How does a small helical protein grip a surface where greasy side chains lie among charged ones? Here, a methionine and a phenylalanine sat among aspartates, arginines and exposed backbone, so a binder had to cover nonpolar atoms without stranding polar ones. The target was a nucleotidyl transferase of the AbiEii/AbiGii toxin family, from Actinomycetes.

The target sequence: MCWSTSRSTRRPTGHQTASVAGPTFGLEEHAGRKVIALFDRGEARDFADVYVLAQRYDKDRLLAWAAEVDAGFSLAVFADMTGAVSRFGDDELPVNAEETAALRKFFTAWAAELRTPES

The starting design, a 69-residue minibinder: SEEEEREERRAALERQIDKLKPEVAKVESARQAAEAAGGDPEVVKMLRDAEKPIWDAIFKLHREVQRLQ

Here is the predicted structure of the unmutated complex.
């Protein structure tokens, strides 16, 4: 009971037996960790990295992988993080000028979807 | 107790987030409408500059809530 820090706290996982050294298809874990970086850190690079991944993977897959990587992942929080892309000016986002507009549009649309999961 | 204090602090942070979200949504909507209408880039920038500190606050509050979970 106490801090709700029993076996299922925010950060701890049951993954003490790491097969980290050998995940043959760590692309999913890598993609999930990039989404978690946006979720946790929200820096300009994190937006750019997730934007690039979203060109290759469906948004729903990216979110599912993030949830597998971090039990504390929350779609409501993530939706707010995607809106926070507005924190950065065009020169702060590590993409070309044409990609900057597309990146902002992408995250704006994604945030709207997350607030209303079915359009 | 420490548990009660942590829960009270988390609830307070969540209330702050709930106050800020409608405010940023108003500015975001105005900026998005201006962008869709091909609005003045100076107006769009002014609206984005107004959004930024609100988003920064929301982001920081979310991170603090996550640490208390």
């Amino acid at each position: 009971m106490c801090w709700s820090t029993s076996r299922s706290t925010r950060r701890p996982t049951g993954h003490q037996t790491a097969s980290v050294a050998g995940p043959t298809f760590g692309l999913e874990e890598h993609a999930g960790r990039k989404v978690i970086a946006l979720f946790d850190r929200g820096e300009a690079r994190d937006f750019a990295d997730v934007y690039v991944l979203a060109q290759r993977y469906d948004k729903d897959r990216l979110l599912a992988w993030a949830a597998e990587v971090d039990a504390g992942f929350s779609l409501a929080v993530f939706a707010d993080m995607t809106g926070a892309v507005s924190r950065f000016g065009d020169d702060e986002l590590p993409v070309n000028a044409e990609e900057t507009a597309a990146l902002r549009k992408f995250f704006t649309a994604w945030a709207a979807e997350l607030r209303t999961p079915e359009s | 107790s420490e548990e009660e204090e942590r829960e009270e602090r988390r609830a307070a942070l969540e209330r702050q987030i709930d106050k800020l979200k409608p405010e940023v949504a108003k500015v975001e909507s105005a900026r998005q409408a201006a962008e869709a209408a091909g609005g003045d880039p100076e107006v769009v920038k002014m609206l984005r500059d107004a959004e930024k500190p609100i988003w920064d606050a929301i982001f920081k509050l979310h991170r603090e809530v996550q640490r208390l979970q």

Every structure was predicted, and every change in binding came from a model judging those interfaces, with nothing measured. The binder's second helix lay along the target from Phe39 to Glu92, and its first helix added contacts alongside. Swaps always refer to the binder, and each variant was compared with the parent sequence, the best design up to that point.

## Positions 6, 21, 31 and 59

The first variant combined Arg6Gln, Lys21Ile, Arg31Gln and Phe59Gln. Arg6 had no steady contact, Lys21 paired with target Asp80, Arg31 hydrogen-bonded to target Ser86, and Phe59 rested against the target's Asp40, Arg41, Gly42, Met81 and Arg87. The set was expected to hurt binding, and no reliable pose emerged. Losing the ring was a plausible cause, though it was not tested alone.

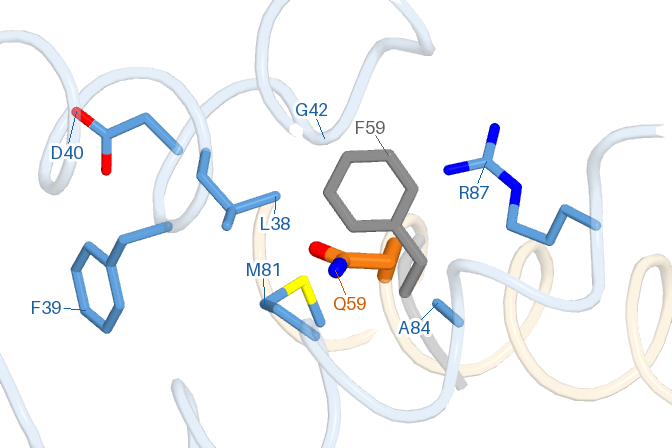
Phe59Gln near target Asp40, Met81 and Arg87, with the old side chain gray, the new one orange and target residues blue. These views use one predicted model apiece and draw its polar contacts as dashes; the text counts only contacts that most of the models share.

## Positions 51, 62, 66 and 67

Next came Glu51Asp, His62Phe, Gln66Gly and Arg67Val. On the target, Glu51 hydrogen-bonded to Ser86, His62 touched Val77 and Met81 and bonded to Asp80, and Gln66 leaned on Phe39; Arg67 had no regular partner. These swaps were also expected to hurt. The model could not place the binder confidently, perhaps because phenylalanine lacks histidine's hydrogen bonding and glycine destabilizes helices.

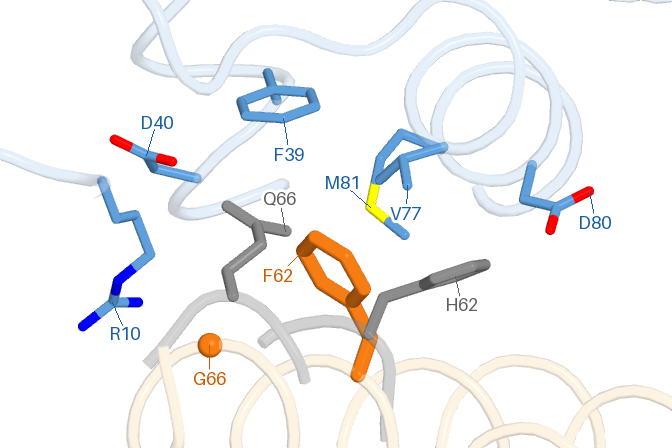
His62Phe and Gln66Gly beside target Phe39, Val77 and Asp80.

## Position 59

Phe59Trp enlarged the ring lying between target Asp40 and Arg87. It was expected to help greatly, and this variant became the parent sequence. Tryptophan stayed against target Met81 and Arg87 and added a hydrogen bond to the Arg41 backbone, while binder Arg63 gained bonds to the backbone of target Asp40 and Arg41. The indole probably suited this spot by offering both a flat face and an NH donor.

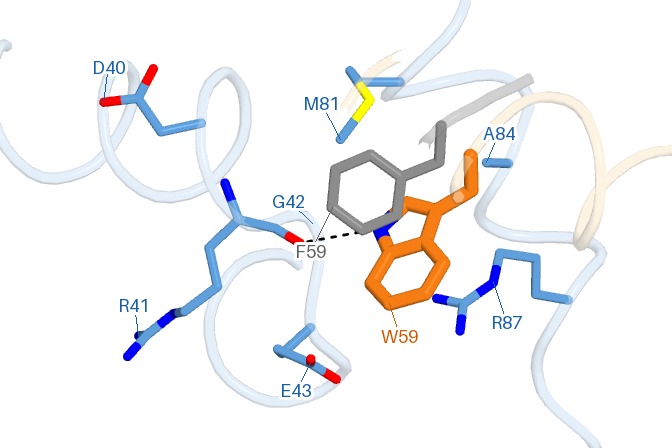
Phe59Trp among target Arg41, Met81 and Arg87.

## Positions 52 and 59

Lys52Ser was paired with Trp59Asp. Lys52 had touched target Arg87 and formed a salt bridge with Glu92, and Trp59 had covered target Met81. Together the swaps were expected to hurt badly. No dependable pose remained, presumably because serine was short and uncharged, or because aspartate put a charge against nonpolar surface.

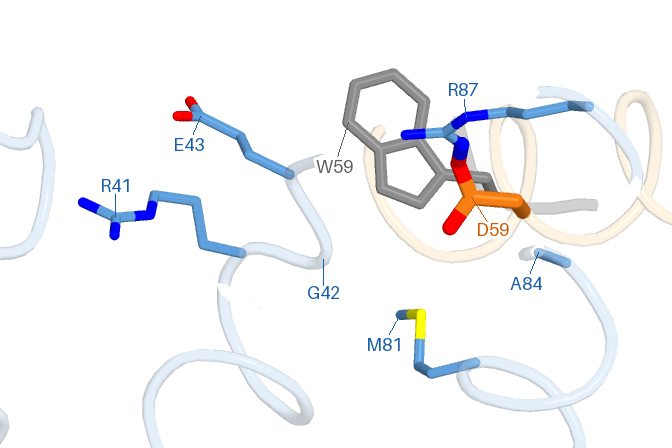
Trp59Asp near target Arg41, Met81 and Arg87.

## Positions 48 and 51

Arg48Trp and Glu51Leu replaced an arginine close to the like-charged target Arg104 and a glutamate that only grazed target Ser86. The pair was expected to hurt. Trp48 just brushed target Ser86 and Leu51 found no steady partner, although binder Trp55 gained contact with target Asp80. Apparently, relieving a repulsion was not enough when the new side chains had little to rest on.

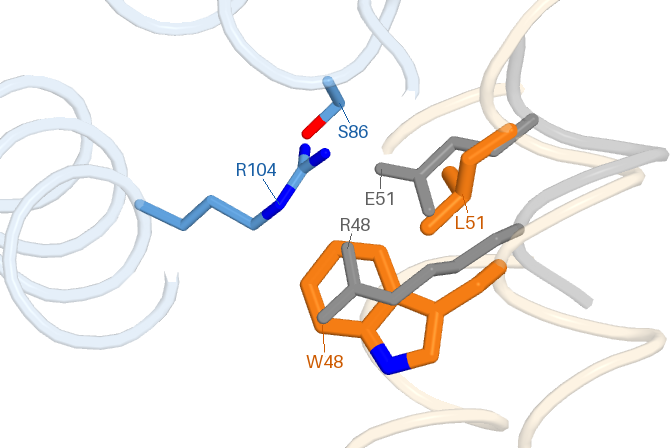
Arg48Trp and Glu51Leu with target Ser86 and Arg104.

## Position 66

Gln66Lys changed a residue that hydrogen-bonded to the backbone of target Phe39. A large loss was predicted: the swap was expected to hurt. Lysine did form salt bridges with target Asp40 and Asp70, but binder Arg63 lost its backbone bonds and binder Lys52 its bridge to target Glu92. The new charge pairs seemingly cost more than they returned in this setting.

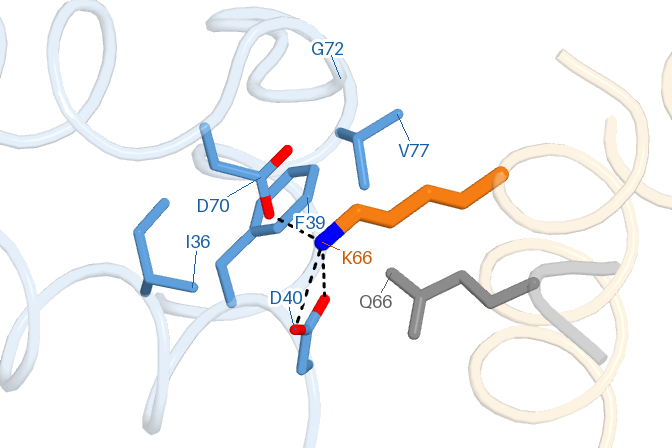
Gln66Lys beside target Phe39, Asp40 and Asp70.

## Position 28

Glu28Asn, in the first helix, removed the salt-bridge partner of target Arg115. By itself it was expected to hurt considerably. The binder shifted, leaving Asn28 only skimming target Ser86. Binder Glu51 gained a bond to that serine, but the pairing of Lys52 with target Glu92 broke. The glutamate may have steadied this particular pose.

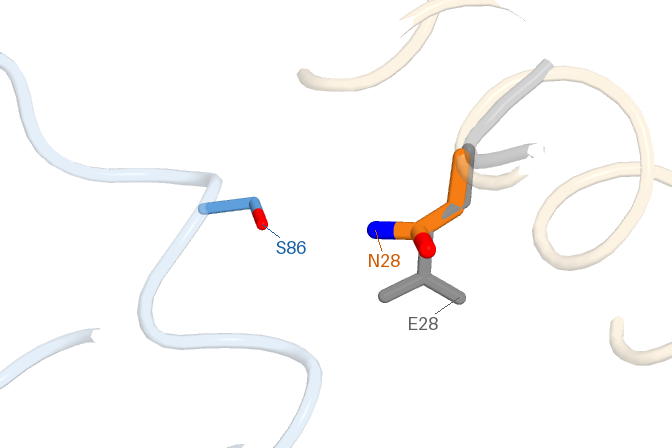
Glu28Asn near target Ser86.

## Positions 51, 56, 63 and 66

This variant carried Glu51Thr, Asp56Asn, Arg63Lys and Gln66Ser. On the target, Glu51 grazed Ser86, Asp56 paired with Arg87, Arg63 held Glu43 and the backbone of Asp40 and Arg41, and Gln66 bonded to Phe39. The combination was expected to hurt severely. In the shifted pose, Asn56 hydrogen-bonded to target Arg87, but the other new residues made only glancing contact. Conservative-looking swaps had probably given up necessary reach and hydrogen bonds.

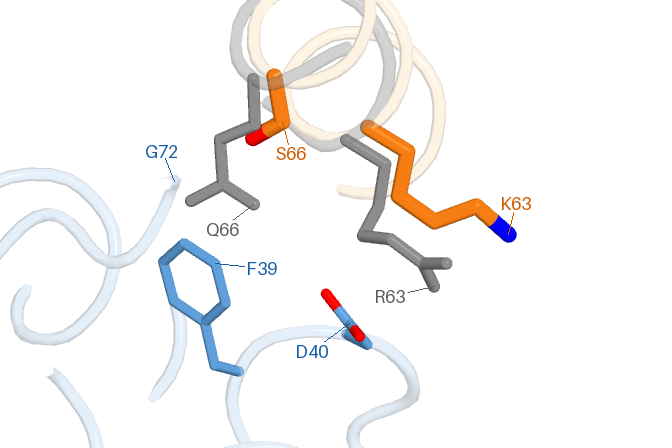
Arg63Lys and Gln66Ser near target Phe39, Asp40 and Gly72.

## Positions 28 and 62

Glu28Trp and His62Gln altered the partner of target Arg115 and the ring against target Val77, Asp80 and Met81. They were expected to hurt a great deal, and the binder's placement became uncertain. Either the lost charge or the lost ring could have been responsible.

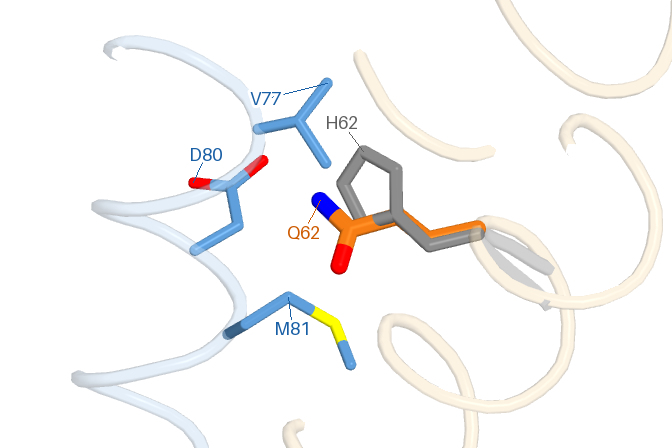
His62Gln beside target Val77, Asp80 and Met81.

## Position 63

Arg63Tyr replaced the side chain that bonded to the backbone of target Asp40 and Arg41 and paired with Glu43. This lone swap was expected to hurt heavily. Tyrosine scarcely reached target Asp40, and binder His62 lost contact with target Met81. Arginine's charged, flexible arm, with its several donors, seemed hard to imitate here.

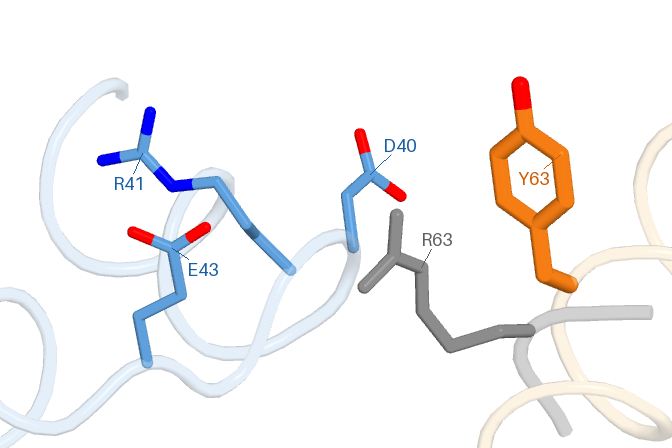
Arg63Tyr facing target Asp40, Arg41 and Glu43.

## Positions 21 and 28

Lys21Asn and Glu28Asp shortened the first helix's salt-bridging residues, partners of target Asp80 and Arg115 respectively. The variant was expected to hurt substantially, and it yielded no trustworthy pose. Aspartate kept the charge, so lost reach, or the neutralized lysine, may have mattered.

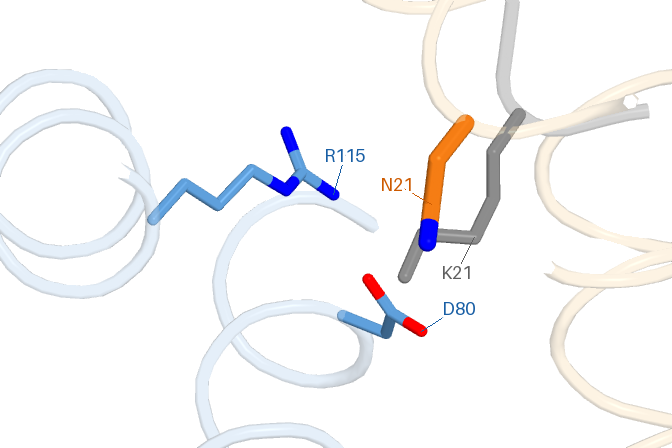
Lys21Asn with target Asp80 and Arg115.

## Positions 28 and 51

Glu28Met and Glu51Tyr exchanged two acids, one paired with target Arg115 and one just touching target Ser86. Again the swaps were expected to hurt by a wide margin. Without a settled pose, there were no new contacts to explain why.

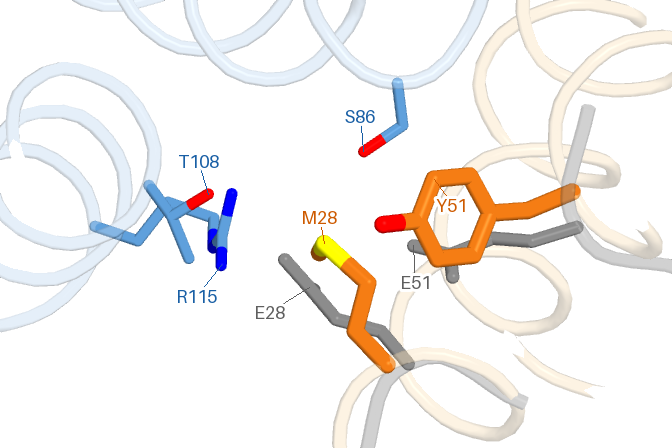
Glu28Met and Glu51Tyr near target Ser86, Thr108 and Arg115.

## Positions 21, 28, 59 and 66

Lys21Phe, Glu28Asn, Trp59Phe and Gln66Lys arrived together. The old residues had engaged target Asp80, Arg115, the patch around Arg41 and Met81, and the Phe39 backbone, respectively. The set was expected to help greatly, and all four swaps entered the parent sequence.

The binder shifted. Phe21 lay against target Asp80, Asn28 brushed Ser86, Phe59 nestled among Asp40, Arg41, Gly42, Met81 and Ala84, and Lys66 bridged to Asp40 and Asp70. Binder Asp56 lost its pairing with target Arg87. Notice that Glu28Asn and Gln66Lys had each been strongly unfavorable alone. The new pose may have accommodated them, but no single swap could claim the gain.

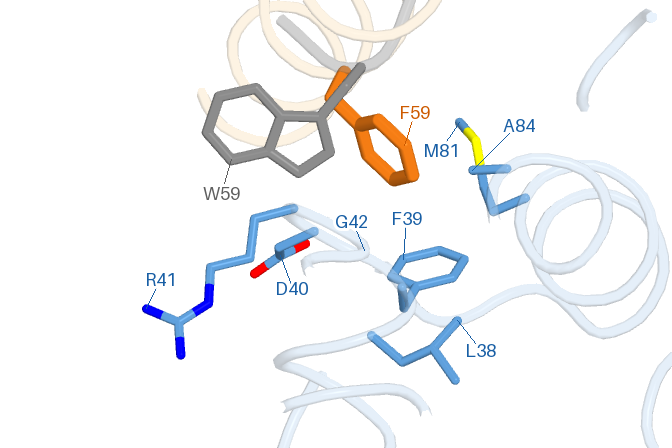
Trp59Phe among target Asp40, Arg41, Gly42, Met81 and Ala84.

## Positions 27 and 51

Val27Ile changed a residue with no steady target contact, and Glu51Met one that now bonded to target Ser86 and touched Arg87. The pair was expected to help, and both swaps were carried forward. Met51 kept contact with both target residues, binder Asn28 gained a hydrogen bond to Ser86, and binder Asp49 came near the like-charged target Glu92. Methionine may have preserved the packing without partly burying a charge, though Ile27, still off the interface, could have contributed indirectly.

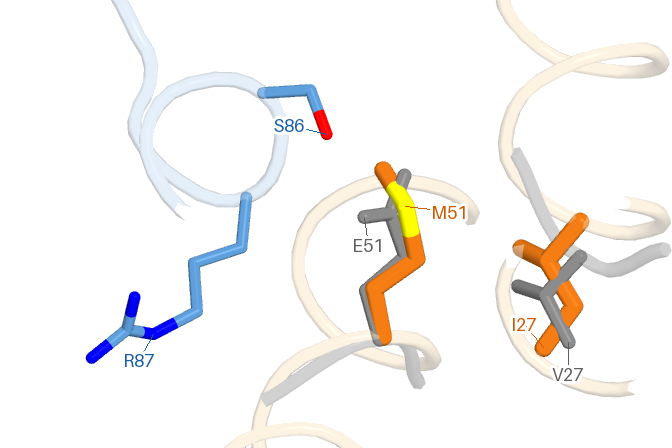
Glu51Met and Val27Ile with target Ser86 and Arg87.

## Positions 28 and 56

Asn28Pro and Asp56Gln replaced the new partner of target Ser86 and an acid near the like-charged target Glu43. They were expected to hurt sharply, and no convincing pose survived. Proline probably disrupted the first helix, masking any benefit from removing the repulsion.

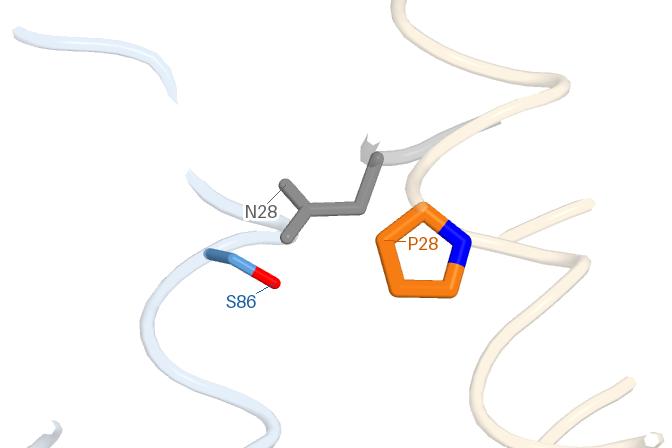
Asn28Pro beside target Ser86.

## Positions 58 and 59

Ile58Met and Phe59Leu changed neighbors that both pressed on target Met81, with Phe59 also covering Asp40 through Gly42. Although both replacements were hydrophobic, they were expected to hurt markedly. The model found no secure placement, suggesting that shape mattered as well as greasiness.

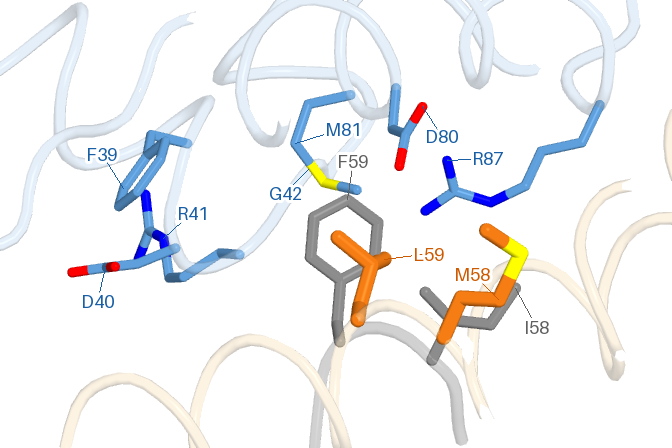
Ile58Met and Phe59Leu near target Asp40, Gly42 and Met81.

## Positions 31, 56, 62 and 66

Another variant joined Arg31Lys, Asp56Lys, His62Phe and Lys66Glu. On the target, Arg31 grazed Ser86, Asp56 sat near Glu43, His62 touched Met81 and bonded to the Phe39 backbone, and Lys66 paired with Asp40 and Asp70. These swaps were expected to hurt badly, leaving the pose unresolved. Pointing glutamate at two aspartates was a likely contributor.

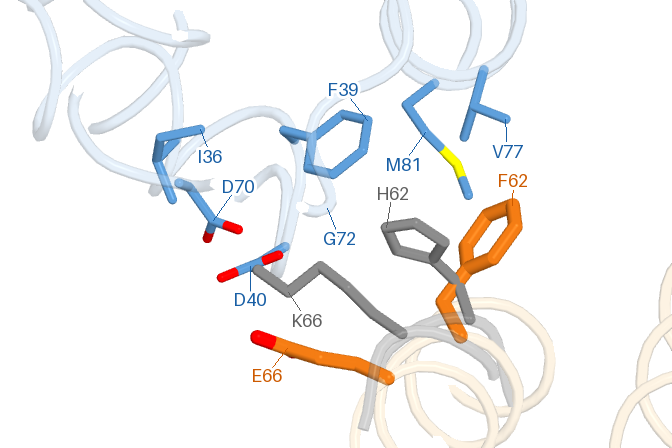
His62Phe and Lys66Glu near target Phe39, Asp40, Asp70 and Met81.

## Positions 59 and 66

Phe59Asn and Lys66Met removed the ring over target Met81 and the charge beside target Asp40 and Asp70. The pair was expected to hurt greatly. No reliable pose appeared, plausibly because asparagine covered too little surface and methionine could not form salt bridges.

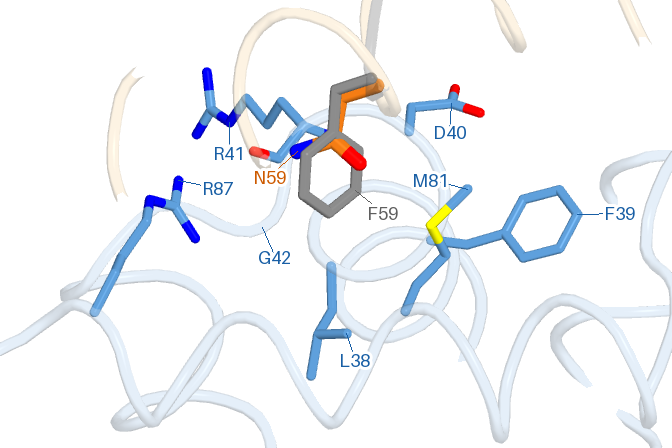
Phe59Asn among target Asp40, Gly42 and Met81.

The best design overall was therefore the variant that added Val27Ile and Glu51Met. It also carried Lys21Phe, Glu28Asn and Gln66Lys, with position 59 back at phenylalanine. Its modelled interface was confident, and it was expected to bind far better than the starting design.

The final sequence: SEEEEREERRAALERQIDKLFPEVAKINSARQAAEAAGGDPEVVKMLRDAMKPIWDAIFKLHREVKRLQ

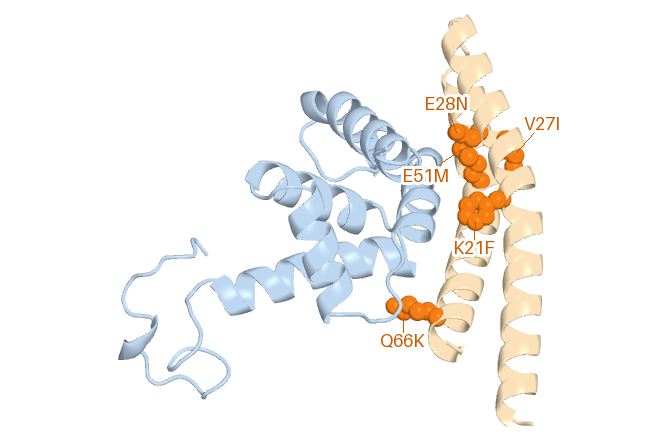
The final complex, with the target pale blue, the binder pale orange and side chains differing from the start as orange spheres.

So what did this target want? The predictions favored an aromatic ring at binder position 59, flanked by Trp55 and Ile58 over target Met81. Phenylalanine and tryptophan each served, whereas every nonaromatic replacement, always accompanied by other swaps, lost the pose. Further along, they favored hydrogen-bonding side chains facing the backbone around target Phe39 and Asp40, namely His62 and Arg63, with Lys66 meeting Asp40 and Asp70 in the final arrangement.

At the other end, the favored design set Arg48 against the backbone of target Ser86 and Phe88, flexible Met51 against Ser86 and Arg87, and Lys52 opposite Glu92. From the first helix, Phe21 rested on target Asp80 and Asn28 bonded to Ser86.

The predictions argued against tyrosine at 63 and, less directly, against an acid at 66, proline in the first helix, and shortened salt-bridging side chains. They also warned against judging a swap outside its context, since Asn28 and Lys66 were favored only in combination with other changes.